# Side-chain chemistry at a minibinder interface with RPR2

The target was RPR2 from Hepatospora eriocheir.

Target sequence: MKKNNISVLEQINYLYKLAIKFPENKSFIKKIVNLTNHNQIKLGKLKRTICFKCNKVLILNKNLLMNYIKKESGFGLSRKCTECQSEKFYVFRNKK

Starting minibinder sequence: SKAREYLEDLKIMAEEFRKDLDDEDRKILEKVMKEFLKAMREFIKEAEKKGKEDSEEVKKVLKKMMQAAIKAYYYFLQANLLKNLQ

Predicted structure:
Amino acid sequence: MKKNNISVLEQINYLYKLAIKFPENKSFIKKIVNLTNHNQIKLGKLKRTICFKCNKVLILNKNLLMNYIKKESGFGLSRKCTECQSEKFYVFRNKK
Amino acid sequence: SKAREYLEDLKIMAEEFRKDLDDEDRKILEKVMKEFLKAMREFIKEAEKKGKEDSEEVKKVLKKMMQAAIKAYYYFLQANLLKNLQ
């Protein structure tokens, strides 16, 4: 697993670029998911830029809305895919 | 004041956003966020001089400034991910 991580990461990155270039081909995101599962790789921040329901890269002003959200316990960001309407919230805490 | 809360939120977001980037893009994002913070602080000061810092008009502008900062972060995050592939 560790010996192949560099090659797998390179494959994931290339598939991500293909998913941007050919957004109607859902196989690229699906293959990223398969590669991460088989190799137990964490995508980290890359996950924030992908809608896994639509298998598409999220691009501002095309299929992504992001909003500042003020809440009683703090504030955060709303990330919404406009194609499937799925929404995720990322809440920030005050540091002090 | 509630207007100053937006400024504090932007400061917190800027610190969290820079953690997501490598050193080169982090420096650029830090400059961009510093300009957003400066613009917001100056806008709030002018609104306070007019006694309008709690108005709906000021709140709408502060929300737009927050939205712009979030968009800048997202563009940098996505660009950073693409650069690290090459």
């Amino acid at each position: 697993m560790k010996k192949n991580n560099i090659s797998v990461l390179e494959q994931i990155n290339y598939l991500y670029k293909l998913a941007i270039k050919f957004p109607e081909n859902k196989s690229f995101i699906k293959k990223i998911v398969n590669l991460t599962n088989h190799n137990q790789i964490k995508l980290g921040k890359l996950k924030r830029t992908i809608c896994f329901k639509c298998n598409k890269v999220l691009i501002l002003n095309k299929n992504l809305l992001m909003n500042y959200i003020k809440k009683e316990s703090g504030f955060g960001l709303s990330r919404k895919c406009t194609e499937c309407q799925s929404e995720k919230f990322y809440v920030f805490r005050n540091k002090k | 004041s509630k207007a100053r809360e937006y400024l504090e939120d932007l400061k917190i977001m800027a610190e969290e956003f820079r953690k997501d980037l490598d050193d080169e893009d982090r420096k650029i994002l830090e400059k961009v966020m510093k300009e957003f913070l400066k613009a917001m602080r100056e806008f709030i000061k002018e609104a306070e001089k007019k006694g309008k810092e709690d108005s709906e008009e000021v709140k709408k502008v502060l929300k737009k400034m927050m939205q712009a900062a979030i968009k800048a972060y997202y563009y940098f995050l996505q660009a950073n991910l693409l650069k690290n592939l090459q």

All structures and effects on binding described here were computed, and none has been tested by experiment.

## The surface around target Tyr68

The first mutant was Tyr6Phe+Asn84Asp. Binder Tyr6, in helix 1, rested against target Tyr68, while Asn84, in helix 3, had no lasting partner on the target. The pair was predicted to be affinity-neutral, so the starting design remained the incumbent, the best design so far. Phe6 kept the ring contact and Asp84 stayed unengaged, suggesting that the tyrosine hydroxyl contributed little.

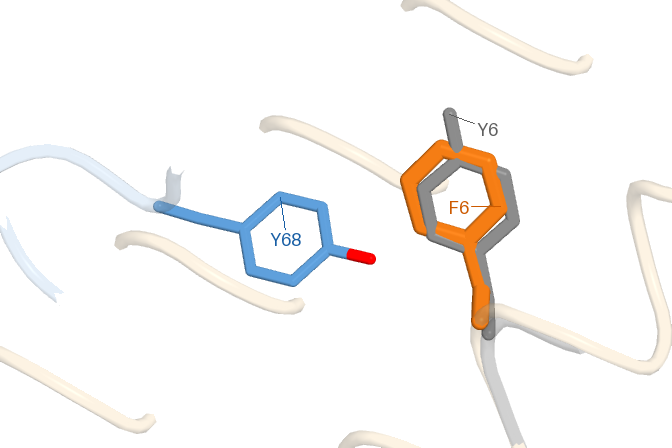
Tyr6Phe beside target Tyr68, with the old side chain in gray, the new one in orange and target residues in blue. The close-ups each come from a single predicted structure, whose polar contacts are dashed; only those that persist from model to model count as bonds in the text.

Gln67His+Ile70Phe changed helix 3. Binder Gln67 hydrogen-bonded to target Asn67 and the backbone of Met66 and Tyr68, and Ile70 lay against target Met66, Tyr68 and Leu77. The predicted consequence was weakened binding. Of those hydrogen bonds, His67 kept only the one to Tyr68, while Phe70 traded target Met66 for Phe92. Either ring may have fitted these strands poorly.

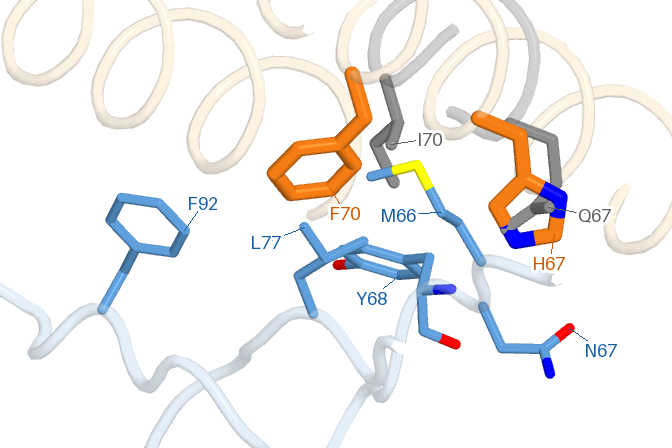
Ile70Phe and Gln67His with target Met66, Asn67, Tyr68, Leu77 and Phe92.

## The flanks and center of the interface

In Ile12Asp+Leu77Met, the original binder Ile12 touched target Phe75 and Asn94, and binder Leu77 touched target Lys45. This mutant was expected to bind less tightly than the incumbent. Asp12 retained only Phe75, and Met77 shifted to Thr49. A carboxylate is a poor substitute for hydrocarbon beside an aromatic ring, although the methionine may have shared the cost.

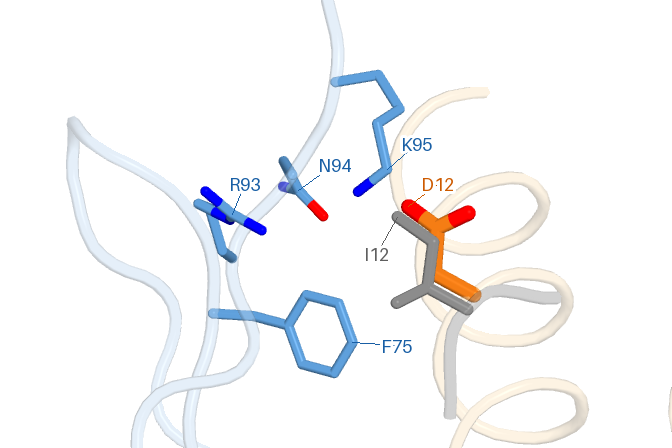
Ile12Asp with target Phe75, Arg93, Asn94 and Lys95.

Tyr6Ile+Tyr74Ile replaced two aromatic residues. Binder Tyr6 met target Tyr68, while Tyr74 nestled among target Thr49, Leu58, Leu60, Leu64 and Met66 and hydrogen-bonded to the Leu58 backbone. Basically, the pair pushed predicted binding downward. Ile6 only grazed Tyr68, and Ile74 reached just Leu60 and Met66, without the hydrogen bond. Isoleucine was apparently too short at one or both sites.

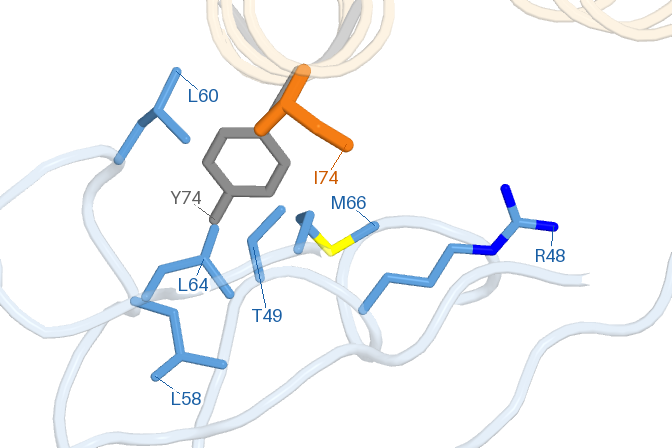
Tyr74Ile with target Thr49, Leu58, Leu60, Leu64 and Met66.

Gln67Tyr+Leu77Lys altered the binder amide that bonded to the target's 66–68 strand and the leucine beside target Lys45. The model indicated that this probably left the binder holding less tightly. Tyr67 leaned on target Asn67 and Tyr68 without hydrogen bonds. Lys77 brought a positive charge near target Arg48, and binder Asp20 lost its salt bridge to that arginine. Lost bonds and repulsion were both plausible causes.

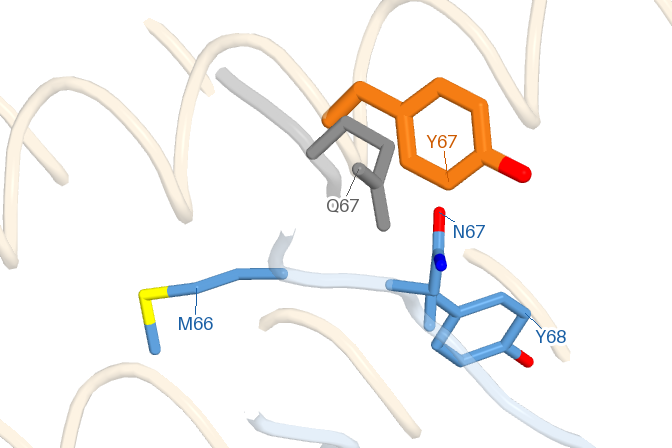
Gln67Tyr with target Met66, Asn67 and Tyr68.

## Target strands and the neighboring loop

The next mutant was Asp9Leu+Gln67Lys. Binder Asp9, in helix 1, touched target Tyr68 and Phe75, hydrogen-bonded to Tyr68 and formed a salt bridge with Lys70. Gln67 made the strand hydrogen bonds already described. The prediction classed the pair as affinity-reducing. Leu9 kept both ring contacts but neither polar interaction, and Lys67 scarcely reached target Asn67. Nonpolar contact apparently could not replace the lost polar pairings.

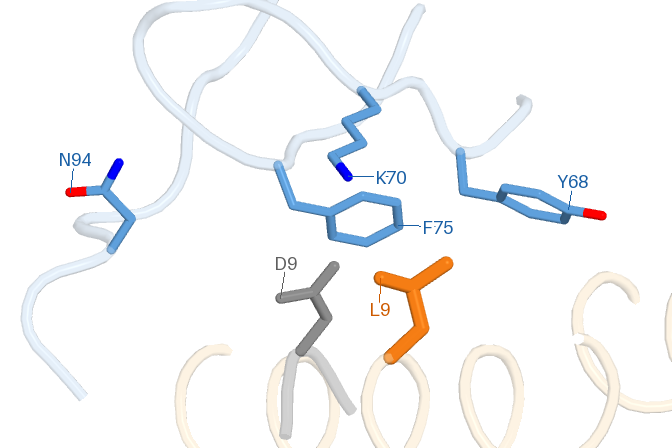
Asp9Leu with target Tyr68, Lys70, Phe75 and Asn94.

Ile70Tyr+Tyr74Val changed neighboring turns of helix 3, where binder Ile70 covered target Met66, Tyr68 and Leu77, and Tyr74 occupied the pocket by target Leu58. The computed consequence was greatly weakened binding. The binder could not be placed reliably, so no new contacts could be read. Crowding at 70 and a cavity at 74 offered a possible explanation.

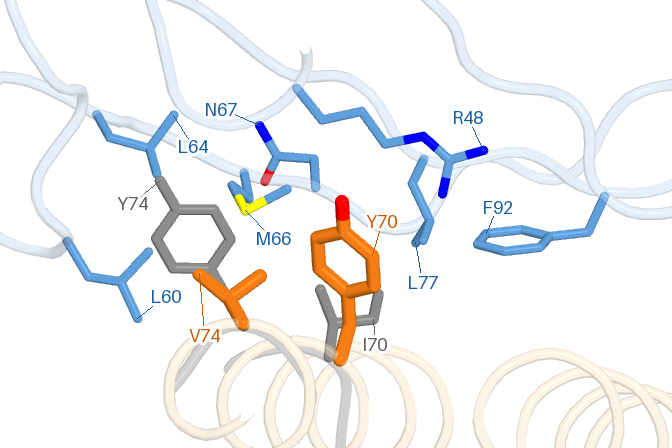
Tyr74Val and Ile70Tyr with nearby target residues, including Leu60, Leu64, Met66, Leu77 and Phe92.

Glu16Lys reversed a charge in helix 1, where the binder's glutamate lay against target Phe92. The mutant was expected to bind more tightly and became the incumbent. Lys16 also lay against Phe92, so the contacts did not explain the gain. An aromatic face can favor a cation over a carboxylate, but that explanation remained conjecture.

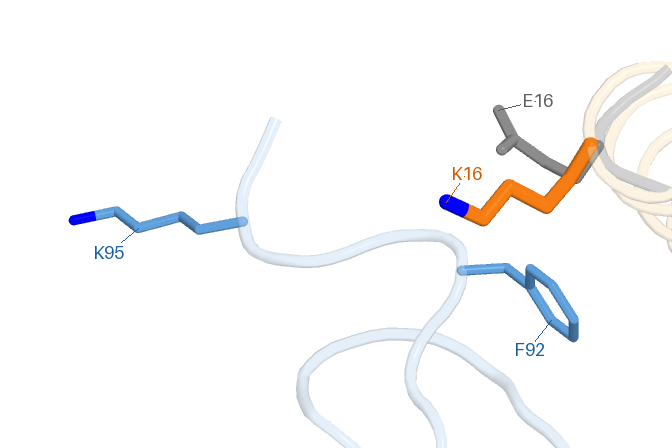
Glu16Lys with target Phe92 and Lys95.

## The target's helices and the Tyr68 edge

Gln78Lys+Leu82Gln was built on the Lys16 design. Binder Gln78 hydrogen-bonded to target Tyr16 and the Leu58 backbone, and Leu82 rested on Tyr16. In essence, the pair pushed modeled binding sharply downward. Lys78 lost both bonds and touched Thr49 instead, while Gln82 still met Tyr16. An amide can both donate and accept hydrogen bonds, whereas lysine only donates. That difference likely mattered, though added polarity at 82 may also have hurt.

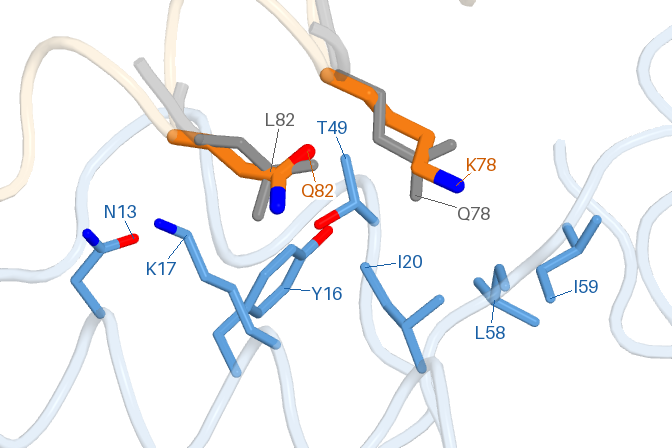
Gln78Lys and Leu82Gln with target Tyr16, Lys17, Ile20, Thr49 and Leu58.

Asp9Glu+Lys16Arg conserved both charges. Binder Asp9 engaged target Tyr68, Lys70 and Phe75, and Lys16 touched target Phe92. By prediction, the binder probably held just as tightly, and the incumbent stayed. Glu9 preserved the hydrogen bond and salt bridge, and Arg16 remained on Phe92. Both sites seemed to tolerate a longer side chain of similar chemistry.

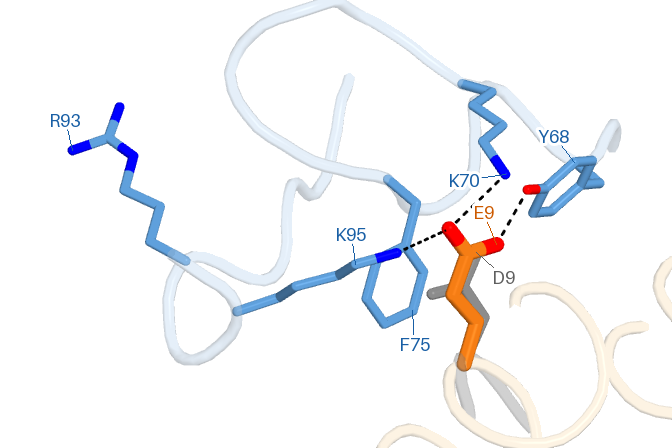
Asp9Glu with target Tyr68, Lys70, Phe75, Arg93 and Lys95.

Leu77Phe+Leu85Met replaced two leucines in helix 3. Binder Leu77 touched target Lys45, and Leu85 touched target Asn13 and Leu46. The pair was predicted to be affinity-enhancing, and both mutations were carried forward. Phe77 spread across Lys45, Arg48 and Thr49, while Met85 added Tyr16 and Lys17 to the old contacts. Broader coverage of the target's helices likely outweighed contacts lost at binder Asp20 and Gln67, but neither mutation could be credited alone.

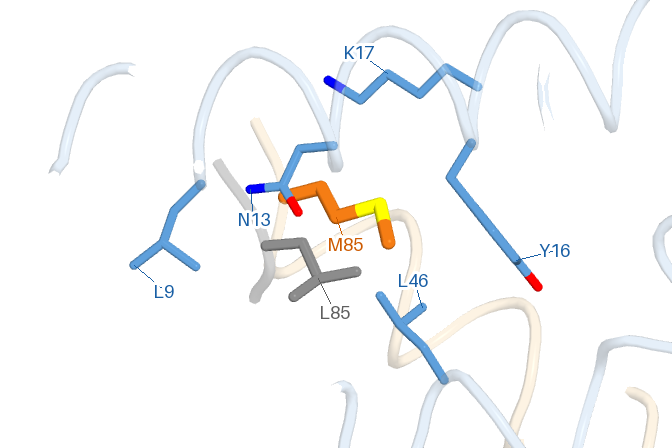
Leu85Met with target Leu9, Asn13, Tyr16, Lys17 and Leu46.

In Asp9His+Leu81Ile, the outgoing binder Asp9 bonded to target Tyr68 and Lys70, and Leu81 sat against target Lys45 and Leu46. The modeled consequence was preserved binding, with no change of incumbent. His9 gave up the salt bridge but kept the Tyr68 hydrogen bond, and Ile81 retained both neighbors. The salt bridge therefore appeared dispensable in this setting.

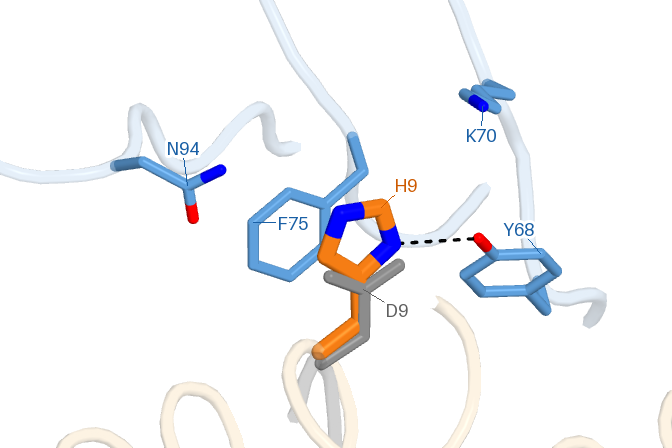
Asp9His with target Tyr68, Lys70, Phe75 and Asn94.

Lys63Ser+Gln67Asn shortened two side chains in helix 3. Binder Lys63 had no persistent target contact, and in this incumbent Gln67 bonded only to target Asn67. The mutant was expected to bind more tightly and took over as incumbent. The binder's new Asn67 kept that bond and regained one to the target Tyr68 backbone, while Ser63 brushed Tyr68. The shorter amide may have suited the strand better, although losing a lysine opposite a basic target could also have helped.

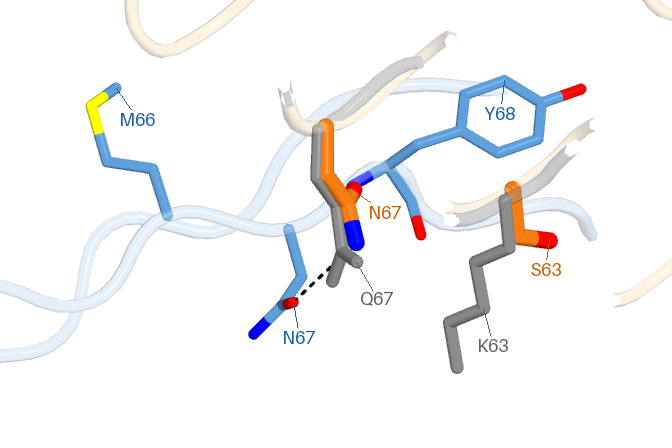
Gln67Asn and Lys63Ser with target Met66, Asn67 and Tyr68.

## Binder helix 2 and the contacts of helices 1 and 3

Ala39Glu changed a helix 2 residue with no regular target contact. Basically, predicted binding went nowhere, and the mutation was not kept. Glu39 likewise found no partner, which probably explained the indifference. A hydrogen bond appeared between the binder's Met85 backbone and target Lys17, without evident benefit.

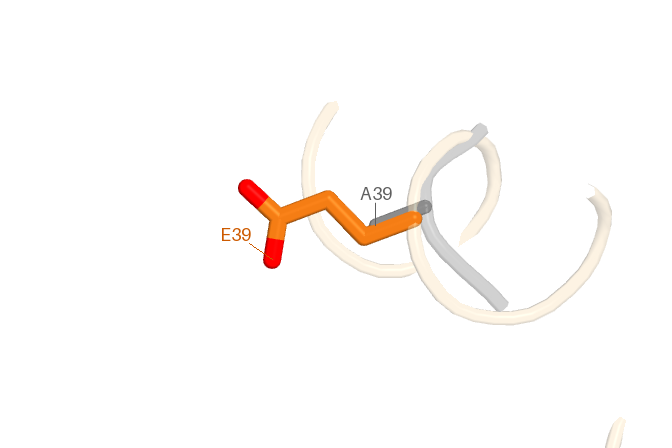
Ala39Glu, with no target residue close enough to be drawn.

Ala39Glu+Leu81Ile combined that substitution with a change to the binder leucine against target Lys45 and Leu46. The calculation suggested that binding probably stayed about as tight, so the incumbent stood. Ile81 again kept both contacts and Glu39 made none. The hydrogen bond from binder Tyr73 to target Arg48 disappeared, as did Met85's contact with target Lys17, hinting that neither was essential.

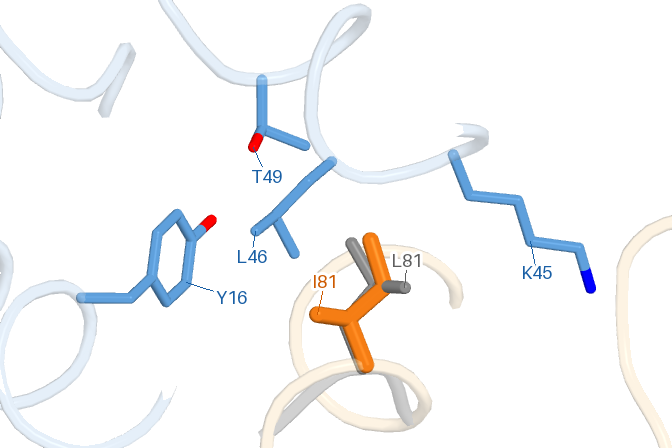
Leu81Ile with target Tyr16, Lys45, Leu46 and Thr49.

Tyr74Asp+Leu81Tyr replaced the binder's pocket tyrosine, bonded to the target Leu58 backbone, and its leucine beside target Lys45 and Leu46. The prediction marked the pair as strongly affinity-reducing. Asp74 formed a salt bridge with target Arg79 but kept only Met66 of the pocket, and Tyr81 touched only Leu46. The new ion pair apparently could not repay the loss of a buried ring, and bulk at 81 may have added to the cost.

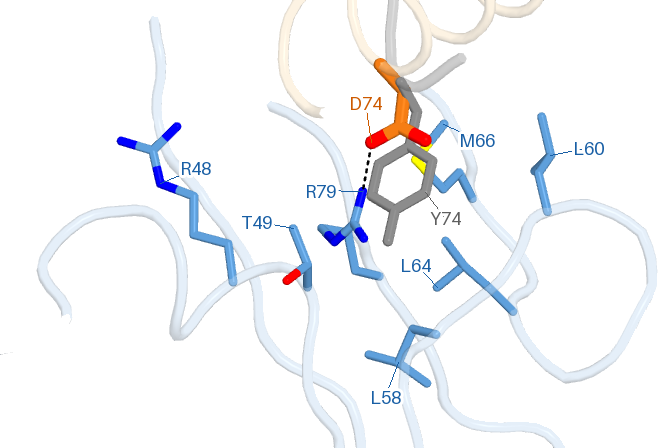
Tyr74Asp with target Thr49, Leu58, Leu60, Leu64, Met66 and Arg79.

Glu5Met+Phe17Tyr changed helix 1, where binder Glu5 formed a salt bridge with target Lys70 and Phe17 lay against target Leu77 and Phe92. The computed consequence was weakened binding. Met5 hardly reached Lys70, and Tyr17 lost Phe92. The missing charge pair, a hydroxyl on a nonpolar patch, or both could have been responsible.

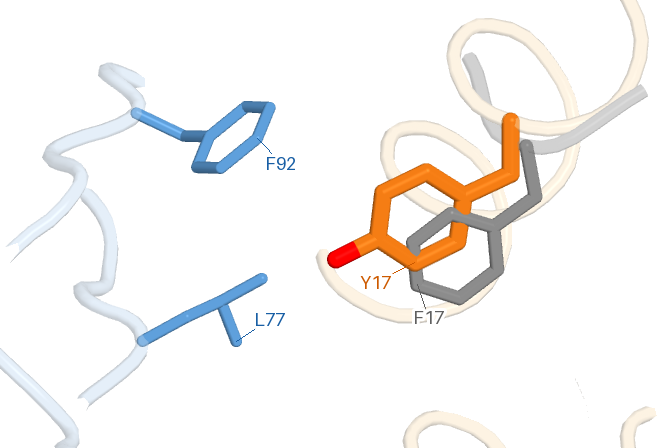
Phe17Tyr with target Leu77 and Phe92.

Asp9Tyr+Phe77Asp replaced the binder aspartate bonded to target Tyr68 and Lys70 and the ring covering target Lys45, Arg48 and Thr49. This mutant was expected to bind far less tightly than the incumbent. Tyr9 touched target Tyr68, Phe75 and Asn94 but made neither polar bond. Asp77 gained a salt bridge to Arg48 while giving up the ring's broad contact. Charge complementarity again seemed insufficient, though either mutation could have driven the loss.

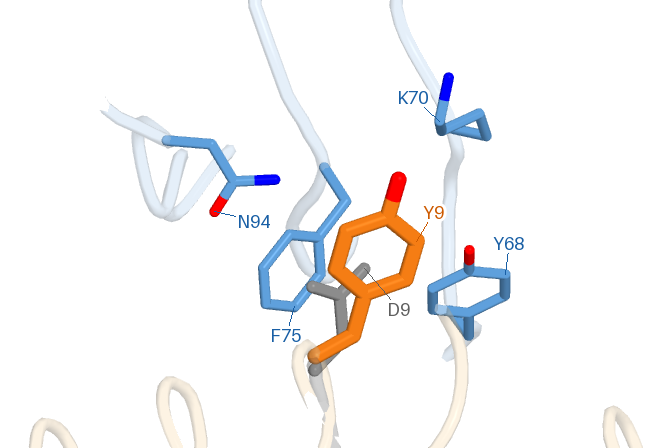
Asp9Tyr with target Tyr68, Lys70, Phe75 and Asn94.

## What the predictions favor against RPR2

The best design overall carried Glu16Lys+Lys63Ser+Gln67Asn+Leu77Phe+Leu85Met. It was predicted to bind far better than the starting design, with a confidently modeled interface.

Final sequence: SKAREYLEDLKIMAEKFRKDLDDEDRKILEKVMKEFLKAMREFIKEAEKKGKEDSEEVKKVLSKMMNAAIKAYYYFFQANLLKNMQ

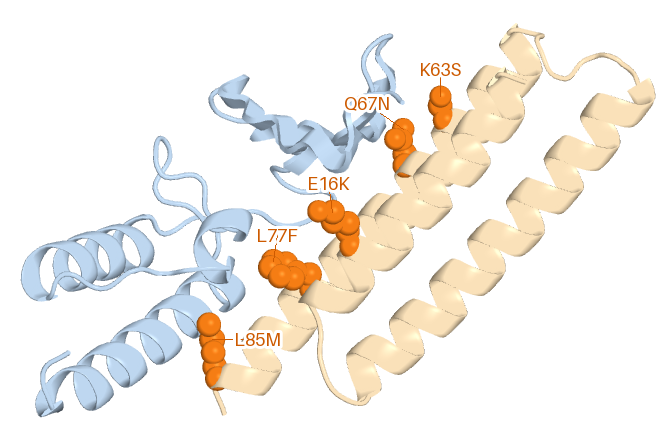
The final complex, with the target in pale blue, the binder in pale orange and side chains that differ from the start as orange spheres.

The predictions favored a helix 3 that combined nonpolar coverage with well-placed hydrogen bonds. Binder Tyr74 filled the pocket around target Leu58, with Ile70 beside it and leucine or isoleucine at 81. Phe77 and Met85 together extended coverage of the target's helices. Amides suited the polar sites, with Gln78 linking target Tyr16 to the Leu58 backbone and binder Asn67, introduced alongside Ser63, bonding to the strand at target Tyr68.

On helix 1, the models favored an aromatic ring at 6, nonpolar residues at 12 and 17, and lysine or arginine at 16 beside target Phe92. Glu5 paired with target Lys70. Position 9 accepted aspartate, glutamate or histidine, all of which hydrogen-bonded to target Tyr68.

The changes to avoid were smaller residues at 74, aromatic rings at 70, charge at 77 or 78, and loss of hydrogen bonding at 9 or 67. These were all tested in pairs, so their individual costs remained uncertain. Despite the target's many basic residues, the predictions favored keeping the central aromatic contacts over exchanging them for salt bridges.